Antibody Fv mutations against an AraC family regulator

A surface studded with arginines asks two things of a binder: polar partners for the charged tips, which are costly to take out of water, and close packing along the hydrocarbon stems. This site, on an AraC family transcriptional regulator from Betaproteobacteria, spread such residues across helices and an adjoining loop. All structures and binding effects described here were predicted by computation, and none was measured.

Target sequence: MFLLLTYTRLGTDDIDKLQRARDLMQSHMDRALTIAYLSAAVGMNECKFKQGFRELFGAPPHRFLQELRMRRAWTLLESGSRVAQAAYAVGYEHPANFSVAFTRYFGRTPKSVR

Starting Fv: VH: QVQLQESGPGLVAPSQSLSITCTVSGFSLTSYLVNWVRQPPGKGLEWLGMISGDGSTYYNSALKSRLSISKDNSKSQVFLKMNSLHTDDTARYYCAREHDNALDYWGQGTTVTVSS VL: DIVLTQSPASLSASVGETVTITCRASGNIESYLAWYQQKQGKSPQLLVYYADELADGVPSRFSGSGSGTQYSLKINSLQPDDFGSYYCQHAYTATMTFGGGTKLEIK

Structure prediction before any mutation:
Amino acid sequence: MFLLLTYTRLGTDDIDKLQRARDLMQSHMDRALTIAYLSAAVGMNECKFKQGFRELFGAPPHRFLQELRMRRAWTLLESGSRVAQAAYAVGYEHPANFSVAFTRYFGRTPKSVR
Amino acid sequence: QVQLQESGPGLVAPSQSLSITCTVSGFSLTSYLVNWVRQPPGKGLEWLGMISGDGSTYYNSALKSRLSISKDNSKSQVFLKMNSLHTDDTARYYCAREHDNALDYWGQGTTVTVSS
Amino acid sequence: DIVLTQSPASLSASVGETVTITCRASGNIESYLAWYQQKQGKSPQLLVYYADELADGVPSRFSGSGSGTQYSLKINSLQPDDFGSYYCQHAYTATMTFGGGTKLEIK
Repeated sequence: MFLLLTYTRLGTDDIDKLQRARDLMQSHMDRALTIAYLSAAVGMNECKFKQGFRELFGAPPHRFLQELRMRRAWTLLESGSRVAQAAYAVGYEHPANFSVAFTRYFGRTPKSVR
Repeated sequence: QVQLQESGPGLVAPSQSLSITCTVSGFSLTSYLVNWVRQPPGKGLEWLGMISGDGSTYYNSALKSRLSISKDNSKSQVFLKMNSLHTDDTARYYCAREHDNALDYWGQGTTVTVSS
Repeated sequence: DIVLTQSPASLSASVGETVTITCRASGNIESYLAWYQQKQGKSPQLLVYYADELADGVPSRFSGSGSGTQYSLKINSLQPDDFGSYYCQHAYTATMTFGGGTKLEIK
């Protein structure tokens, strides 16, 4: 659906590559996912990757990844995961930093969701 | 229209406590984080702490033993208390709203001078 | 604790020039970096968040860039109204930290 809305500057190959980058974020959000890594993984230069990603998905790659991580963390906490387990699952090395990030994003602590 | 306004004592003696009130309008304290930041005369910005929508607090680690942040959601007020004041605590004190990991609206600040 | 080091501490430039201010973090902050402008006697104002996103109402001559530990604020075609101090700030850990500031003086 979203593919068709953004579209005059991106070819179909570019859209496919950007969608693969999104899929990589979803499947590997527990890893350090830099612009350099993501752009190389899908065969785009970094500048085109950042611009195209923003045009296609409506947000920069780092903001989009944060949203994916926070939404996944919420689901894990609702399902009974411990705070540290949720933090590691979404790519935070330190549960304390995760807890702050979660609270900043949702306005509620991870404990309040469990 | 989002607004924040600080109200504090102006002049305070050393060893006493500082209390500052941040009155907000245009947004709910249950939906946004509020941060406290201070700026000594001629110097840079120093983060003091924050309070989240659900009332959780986080503090600057160097100042944590002397700081307390609280709020009253129904009055749209956030409170900063700092104990055991030193002359080095002389600064302009700001409250600021946090959104998207940045401080998007700031109060005008209130100057507190700690002097005997 | 993550320390932000801004450079230069002060900078003089003429109207119409382009300047760049840098902010180096002591550890990876994953683009959770903001830039603020503070004019003499006024409160700080948000310019950039997420390293490269312009806040609403900020002129396009301002731009942010960077990732990891290295970040920059660029001001194209300086205007007289751009005079003041600039601060970077991260929100990656529980303790927000500001850089030491850069004072921009218009010649």

Numbering runs sequentially along each chain. Binder residues are marked VH or VL, and unmarked residues are the target's. Each design was built on and compared with the reference, the best Fv up to that point.

Design 1 was VH L33P/VL E53D. The leucine had rested against R104, while the glutamate had formed a salt bridge with R54 and lain along P60 and R63. Predicted affinity was lower, and no reliable complex emerged. Proline may have distorted CDR-H1, or the shorter acid may have fallen short of R54.

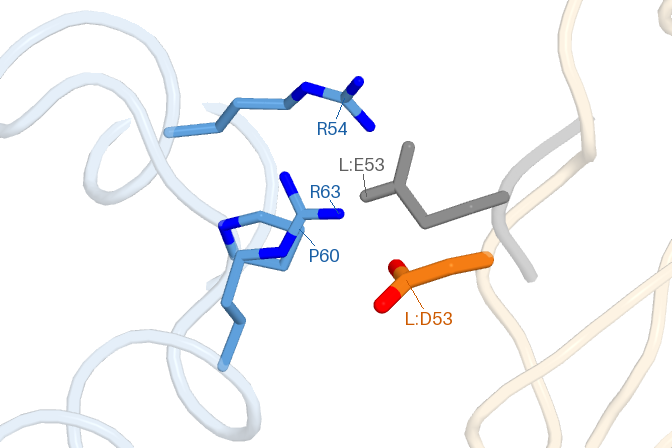
VL E53D beside target R54, P60 and R63, with the old side chain in gray, the new one in orange and target residues in blue. Only one of the repeated predictions is pictured each time, with dashes for its possible hydrogen bonds; the discussion ignores those that don't recur across predictions.

Design 2, VL Y49A/VL E53D, combined the same shortening of R54's partner with removal of a framework tyrosine that had no lasting target contact. The pair was predicted to be damaging, and the binding mode was unresolved. The shared aspartate became a suspect, though the tyrosine could have been supporting CDR-L2.

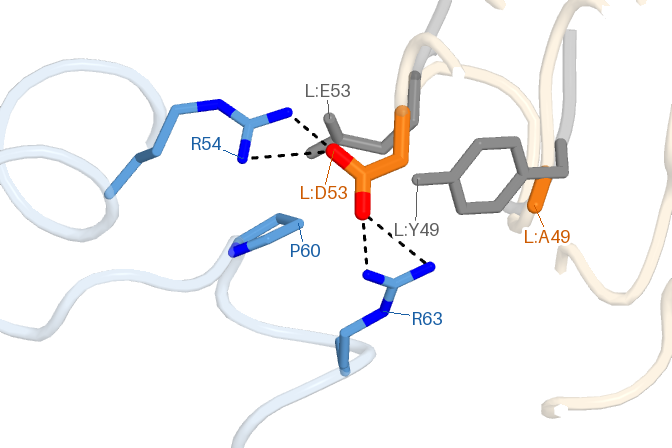
VL Y49A/VL E53D near target R54, P60 and R63.

In design 3, VH D54L/VL E53Q neutralized two acids. The aspartate had touched R108 and hydrogen bonded to the backbones of G107 and T109, and the glutamate had paired with R54. This was expected to hurt binding. The new contacts were uncertain, but leucine's side chain cannot hydrogen bond and glutamine cannot form a salt bridge.

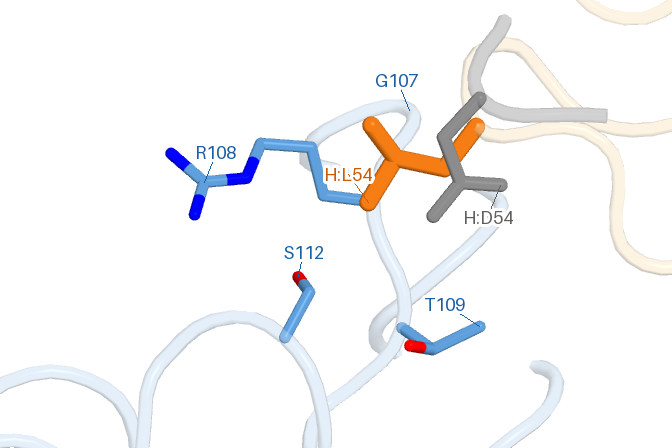
VH D54L, overlaid on the reference pose, with target G107, R108 and T109.

Design 4, VH Y58F/VL D52Q, changed a ring lying on V100 and a second acid paired with R54. Predicted affinity fell, and the Fv could not be placed with confidence. Either the lost charge or the lost hydroxyl could have been responsible.

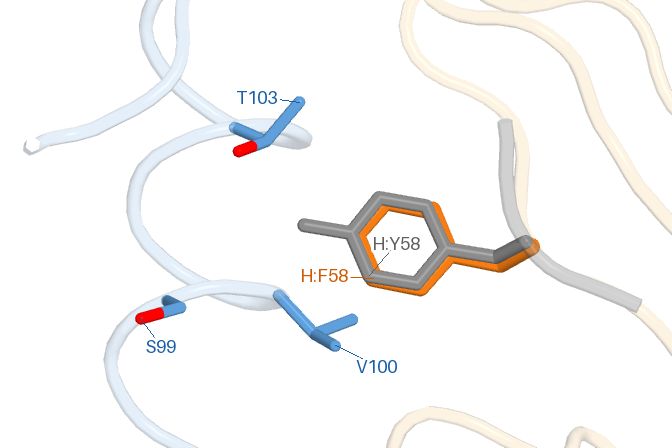
VH Y58F with target S99, V100 and T103.

Design 5 carried only VH L33H, replacing the leucine against R104. The mutation was predicted to be damaging. No dependable structure showed why, although a rigid imidazole may have fitted poorly beside the arginine.

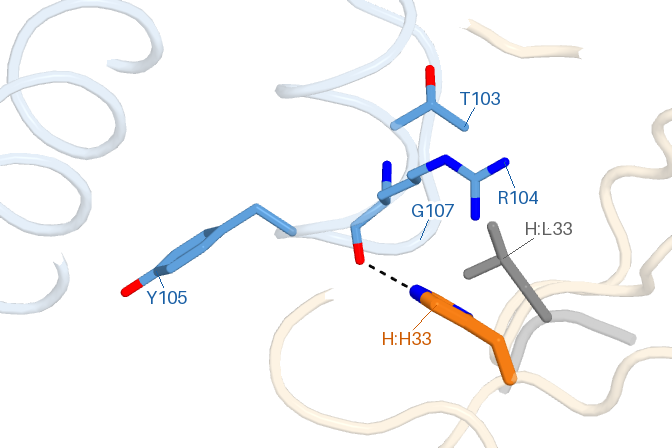
VH L33H among target T103, R104, Y105 and G107.

Design 6 was VH S52R/VL Y50R. The serine had grazed T103 and G107, while the tyrosine had lain against H62, R63 and Q66, with a hydrogen bond to Q66 and a backbone one to H62. Predicted affinity was lower, with no settled orientation. Two added positive charges were plausibly repelled by this basic surface.

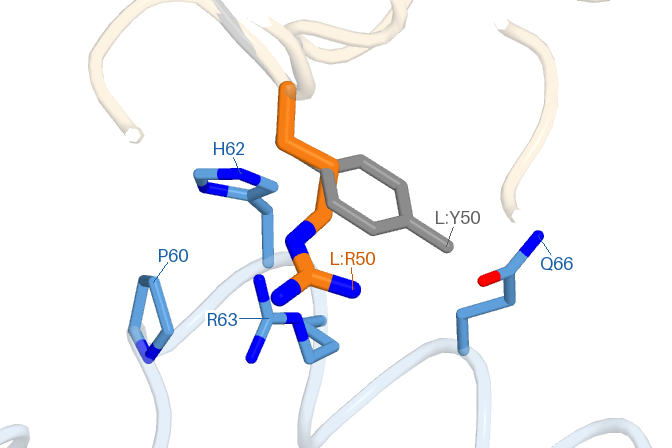
VL Y50R, overlaid on the reference pose, with target H62, R63 and Q66.

Design 7, VH S52E/VL A94L, enlarged that same lightly engaged serine and an alanine touching V100. The mutations were expected to hurt. The geometry remained uncertain, so crowding at one of these small residues was only a possible explanation.

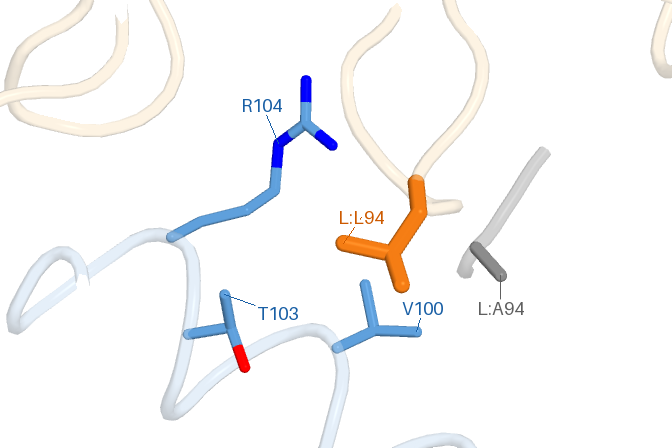
VL A94L near target V100, T103 and R104.

In design 8, VH L33Y/VL Y50Q replaced the leucine on R104 and the tyrosine spanning H62, R63 and Q66. The combination was predicted to be damaging and gave no trustworthy interface. Extra bulk beside R104 or loss of the CDR-L2 ring might have accounted for it.

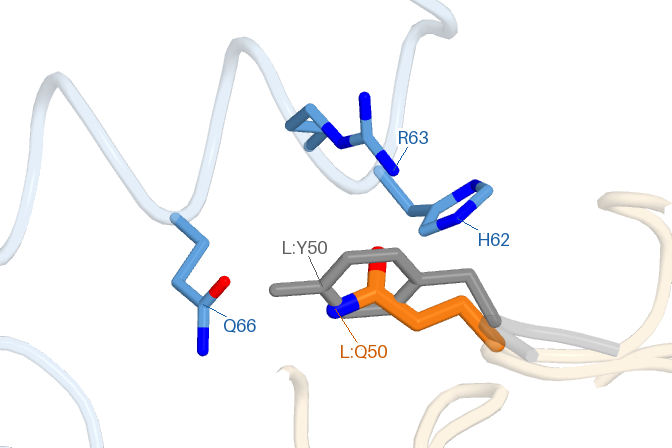
VL Y50Q with target H62, R63 and Q66.

Design 9 was VH S56T/VL E30D. The serine had only brushed T109, and the glutamate had formed a salt bridge with R69. Predicted affinity was higher, and this became the reference. Threonine now sat against T109, while VL D30 had no steady partner. VH D100 gained a salt bridge with R63, whereas VL D52 lost R54 and VL A94 lost V100. The added methyl and the new ion pair may have outweighed those losses, but neither mutation was tested alone.

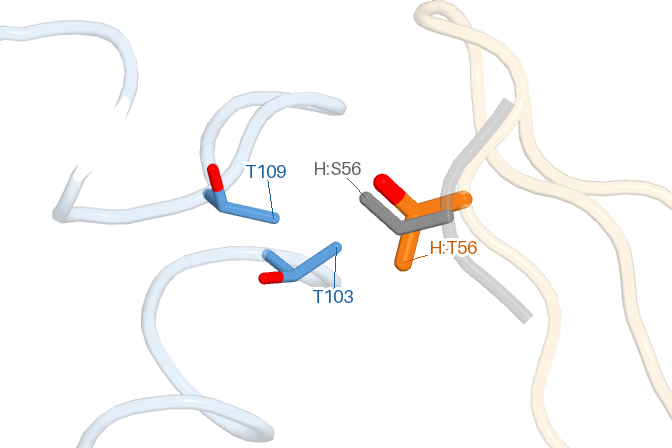
VH S56T beside target T103 and T109.

Design 10, VH L33V/VL Y92D, altered the leucine on R104 and a tyrosine just reaching N97. Predicted affinity was much lower, and the complex was poorly defined. Valine may have covered R104 less well, or CDR-L3 may have needed its ring for support.

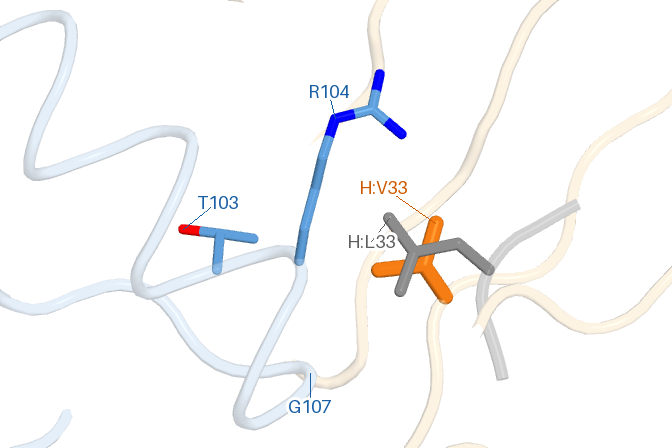
VH L33V with target T103, R104 and G107.

Design 11 was VL Y50S/VL T93Q. In the reference, the tyrosine hydrogen bonded to Q66, and the threonine skimmed N97, V100 and R104. The pair was predicted to be severely damaging, with no clear binding mode. Serine could have left a gap, or glutamine could have crowded the helix bearing R104.

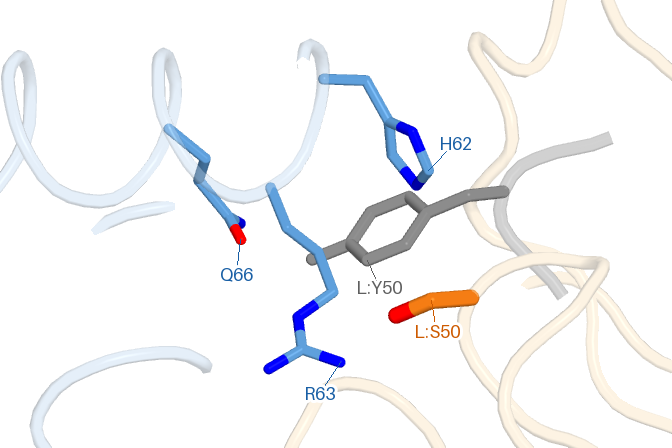
VL Y50S near target H62, R63 and Q66.

Design 12, VL Y50H/VL T95S, changed the same partner of Q66 and a threonine without a stable target contact. It was predicted to be advantageous, and both mutations were kept. Histidine only grazed H62 and R63, serine stayed unengaged, and VL T93 gained a backbone hydrogen bond to R104. These contacts did not fully explain the gain. Histidine retained a ring, unlike the earlier replacements, and serine may have let CDR-L3 settle differently.

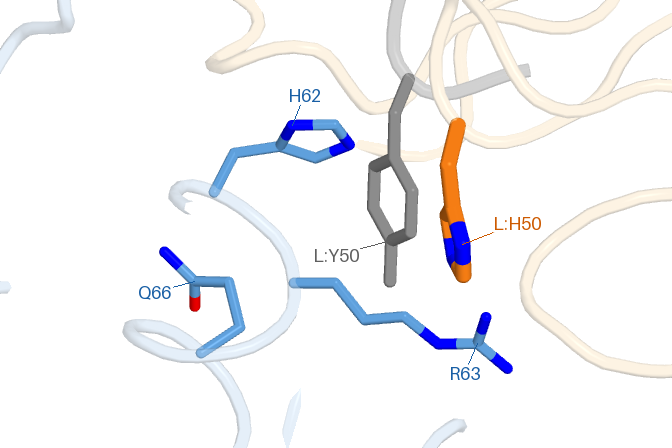
VL Y50H near target H62, R63 and Q66.

Design 13 introduced VH D54E/VH H99K. The aspartate had touched R108 and shared a backbone-to-backbone hydrogen bond with G107, while the histidine had no persistent contact. The mutations were expected to help and were carried forward. Glutamate kept both interactions and added packing against G107, and lysine found no regular partner. VL Y32 took over from VL S31 against H62. The longer acid may have fitted the target loop better, though an indirect effect of lysine remained possible.

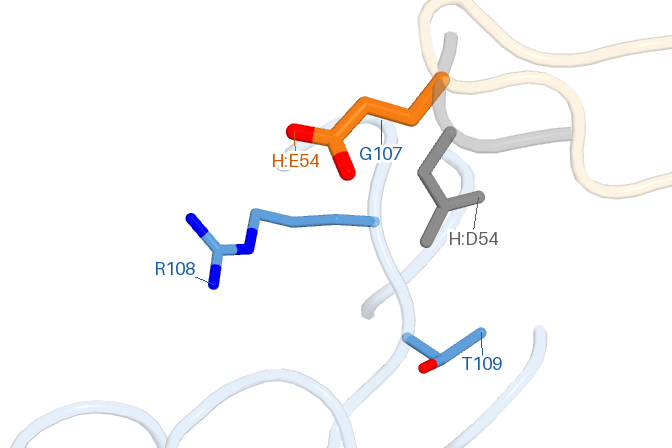
VH D54E beside target G107, R108 and T109.

Design 14 made the single mutation VH L33N at the leucine resting on R104. Predicted affinity was higher, giving a new reference. Asparagine hydrogen bonded to the backbone of R104, while VH E98 gained packing against R104 and VL H50 against R63. A compact amide probably offered the right reach to that backbone. Proline and valine have no side-chain donor, and histidine and tyrosine may have been too bulky, although of those four only histidine was tested alone.

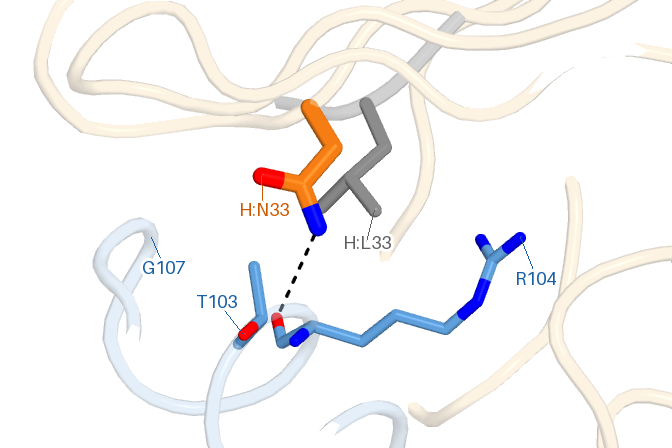
VH L33N with target T103, R104 and G107.

Design 15, VL T93S, trimmed a threonine that by then only brushed N97, V100 and R104. It was predicted to be tolerated, with essentially no change, and the reference was retained. Serine made the same faint contacts, suggesting that the methyl contributed little.

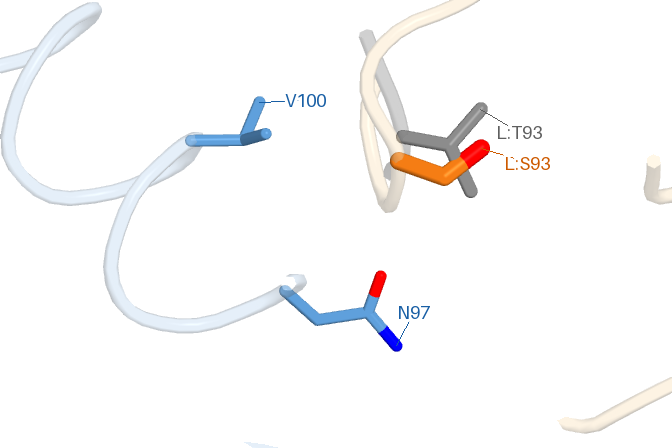
VL T93S near target N97 and V100.

Design 16 was VH Y58N/VL Y32K. The VH tyrosine had covered V100 and T103, and the VL tyrosine had leaned on H62 and hydrogen bonded to Q66 and target Y92. This was expected to hurt greatly, and no credible arrangement was found. Both rings had given way to flexible polar groups, probably sacrificing packing while adding an unwelcome positive charge.

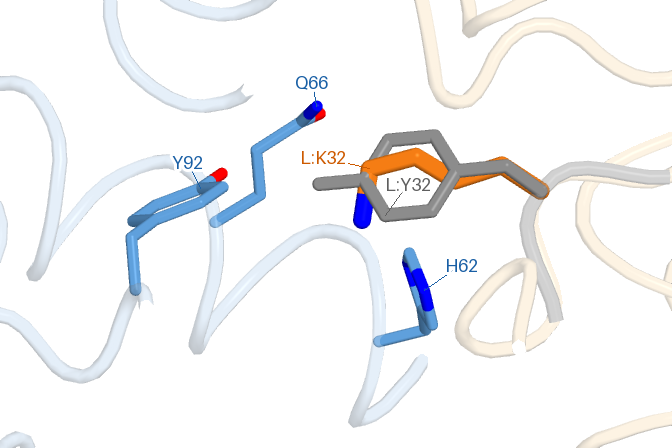
VL Y32K, overlaid on the reference pose, with target H62, Q66 and Y92.

Design 17, VH Y58F/VL Y32L, replaced the same tyrosines, one on V100 and T103 and the other engaging H62, Q66 and target Y92. Predicted affinity was about unchanged, so the reference stood. Phenylalanine covered V100, T103 and also R104. Leucine scarcely reached H62, and VL D30 lost a backbone hydrogen bond to that residue. The hydroxyls appeared dispensable in this combination, though a gain at one position could have masked a loss at the other.

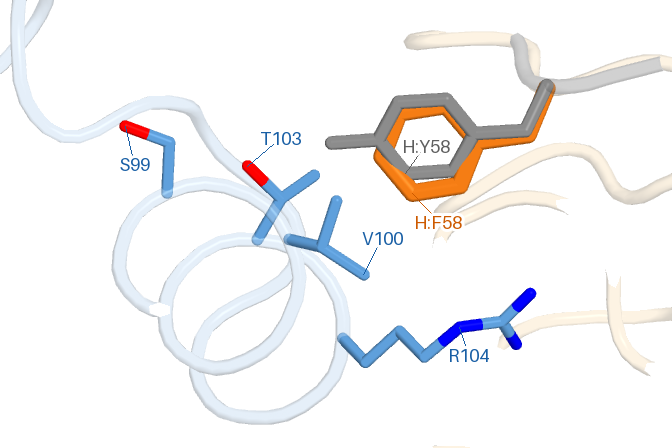
VH Y58F with target V100, T103 and R104.

Design 14 was the best overall, with a confidently modelled interface and much higher predicted affinity than the start. It carried VH L33N/D54E/S56T/H99K and VL E30D/Y50H/T95S.

Final Fv: VH: QVQLQESGPGLVAPSQSLSITCTVSGFSLTSYNVNWVRQPPGKGLEWLGMISGEGTTYYNSALKSRLSISKDNSKSQVFLKMNSLHTDDTARYYCAREKDNALDYWGQGTTVTVSS VL: DIVLTQSPASLSASVGETVTITCRASGNIDSYLAWYQQKQGKSPQLLVYHADELADGVPSRFSGSGSGTQYSLKINSLQPDDFGSYYCQHAYTASMTFGGGTKLEIK

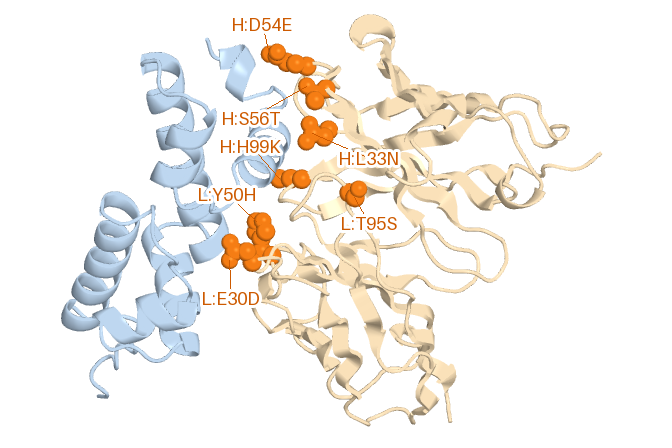
The whole final complex, with the target in pale blue, the binder in pale orange and side chains that differ from the start as orange spheres.

The predictions favored acids facing the target's basic residues: VH E98 at R104, VH D100 at R63, VL E53 at R54 and VL D52 at K50. R104 was also held by packing from VH M50 and VL M96, a backbone hydrogen bond with VL A94, and the small amide of VH N33, the only gain traced to a single mutation. Along the loop from G107 to T109, the favored set was a small hydroxyl at VH 52, glutamate at VH 54 and threonine at VH 56. An aromatic ring suited VH 58 over V100 and T103, and histidine suited VL 50 against H62 and R63, with nearby hydrogen bonds from VL Y32, VL Y49 and VH N101.

The predictions disfavored designs that placed new positive charges at VH 52, VL 32 or VL 50, neutralized interface acids, shortened VL E53, put rings at VH 33, enlarged VH S52, VL T93 or VL A94, or traded contacting rings for nonaromatic polar side chains. Most of these warnings came from paired mutations and apply most firmly to the combinations tried.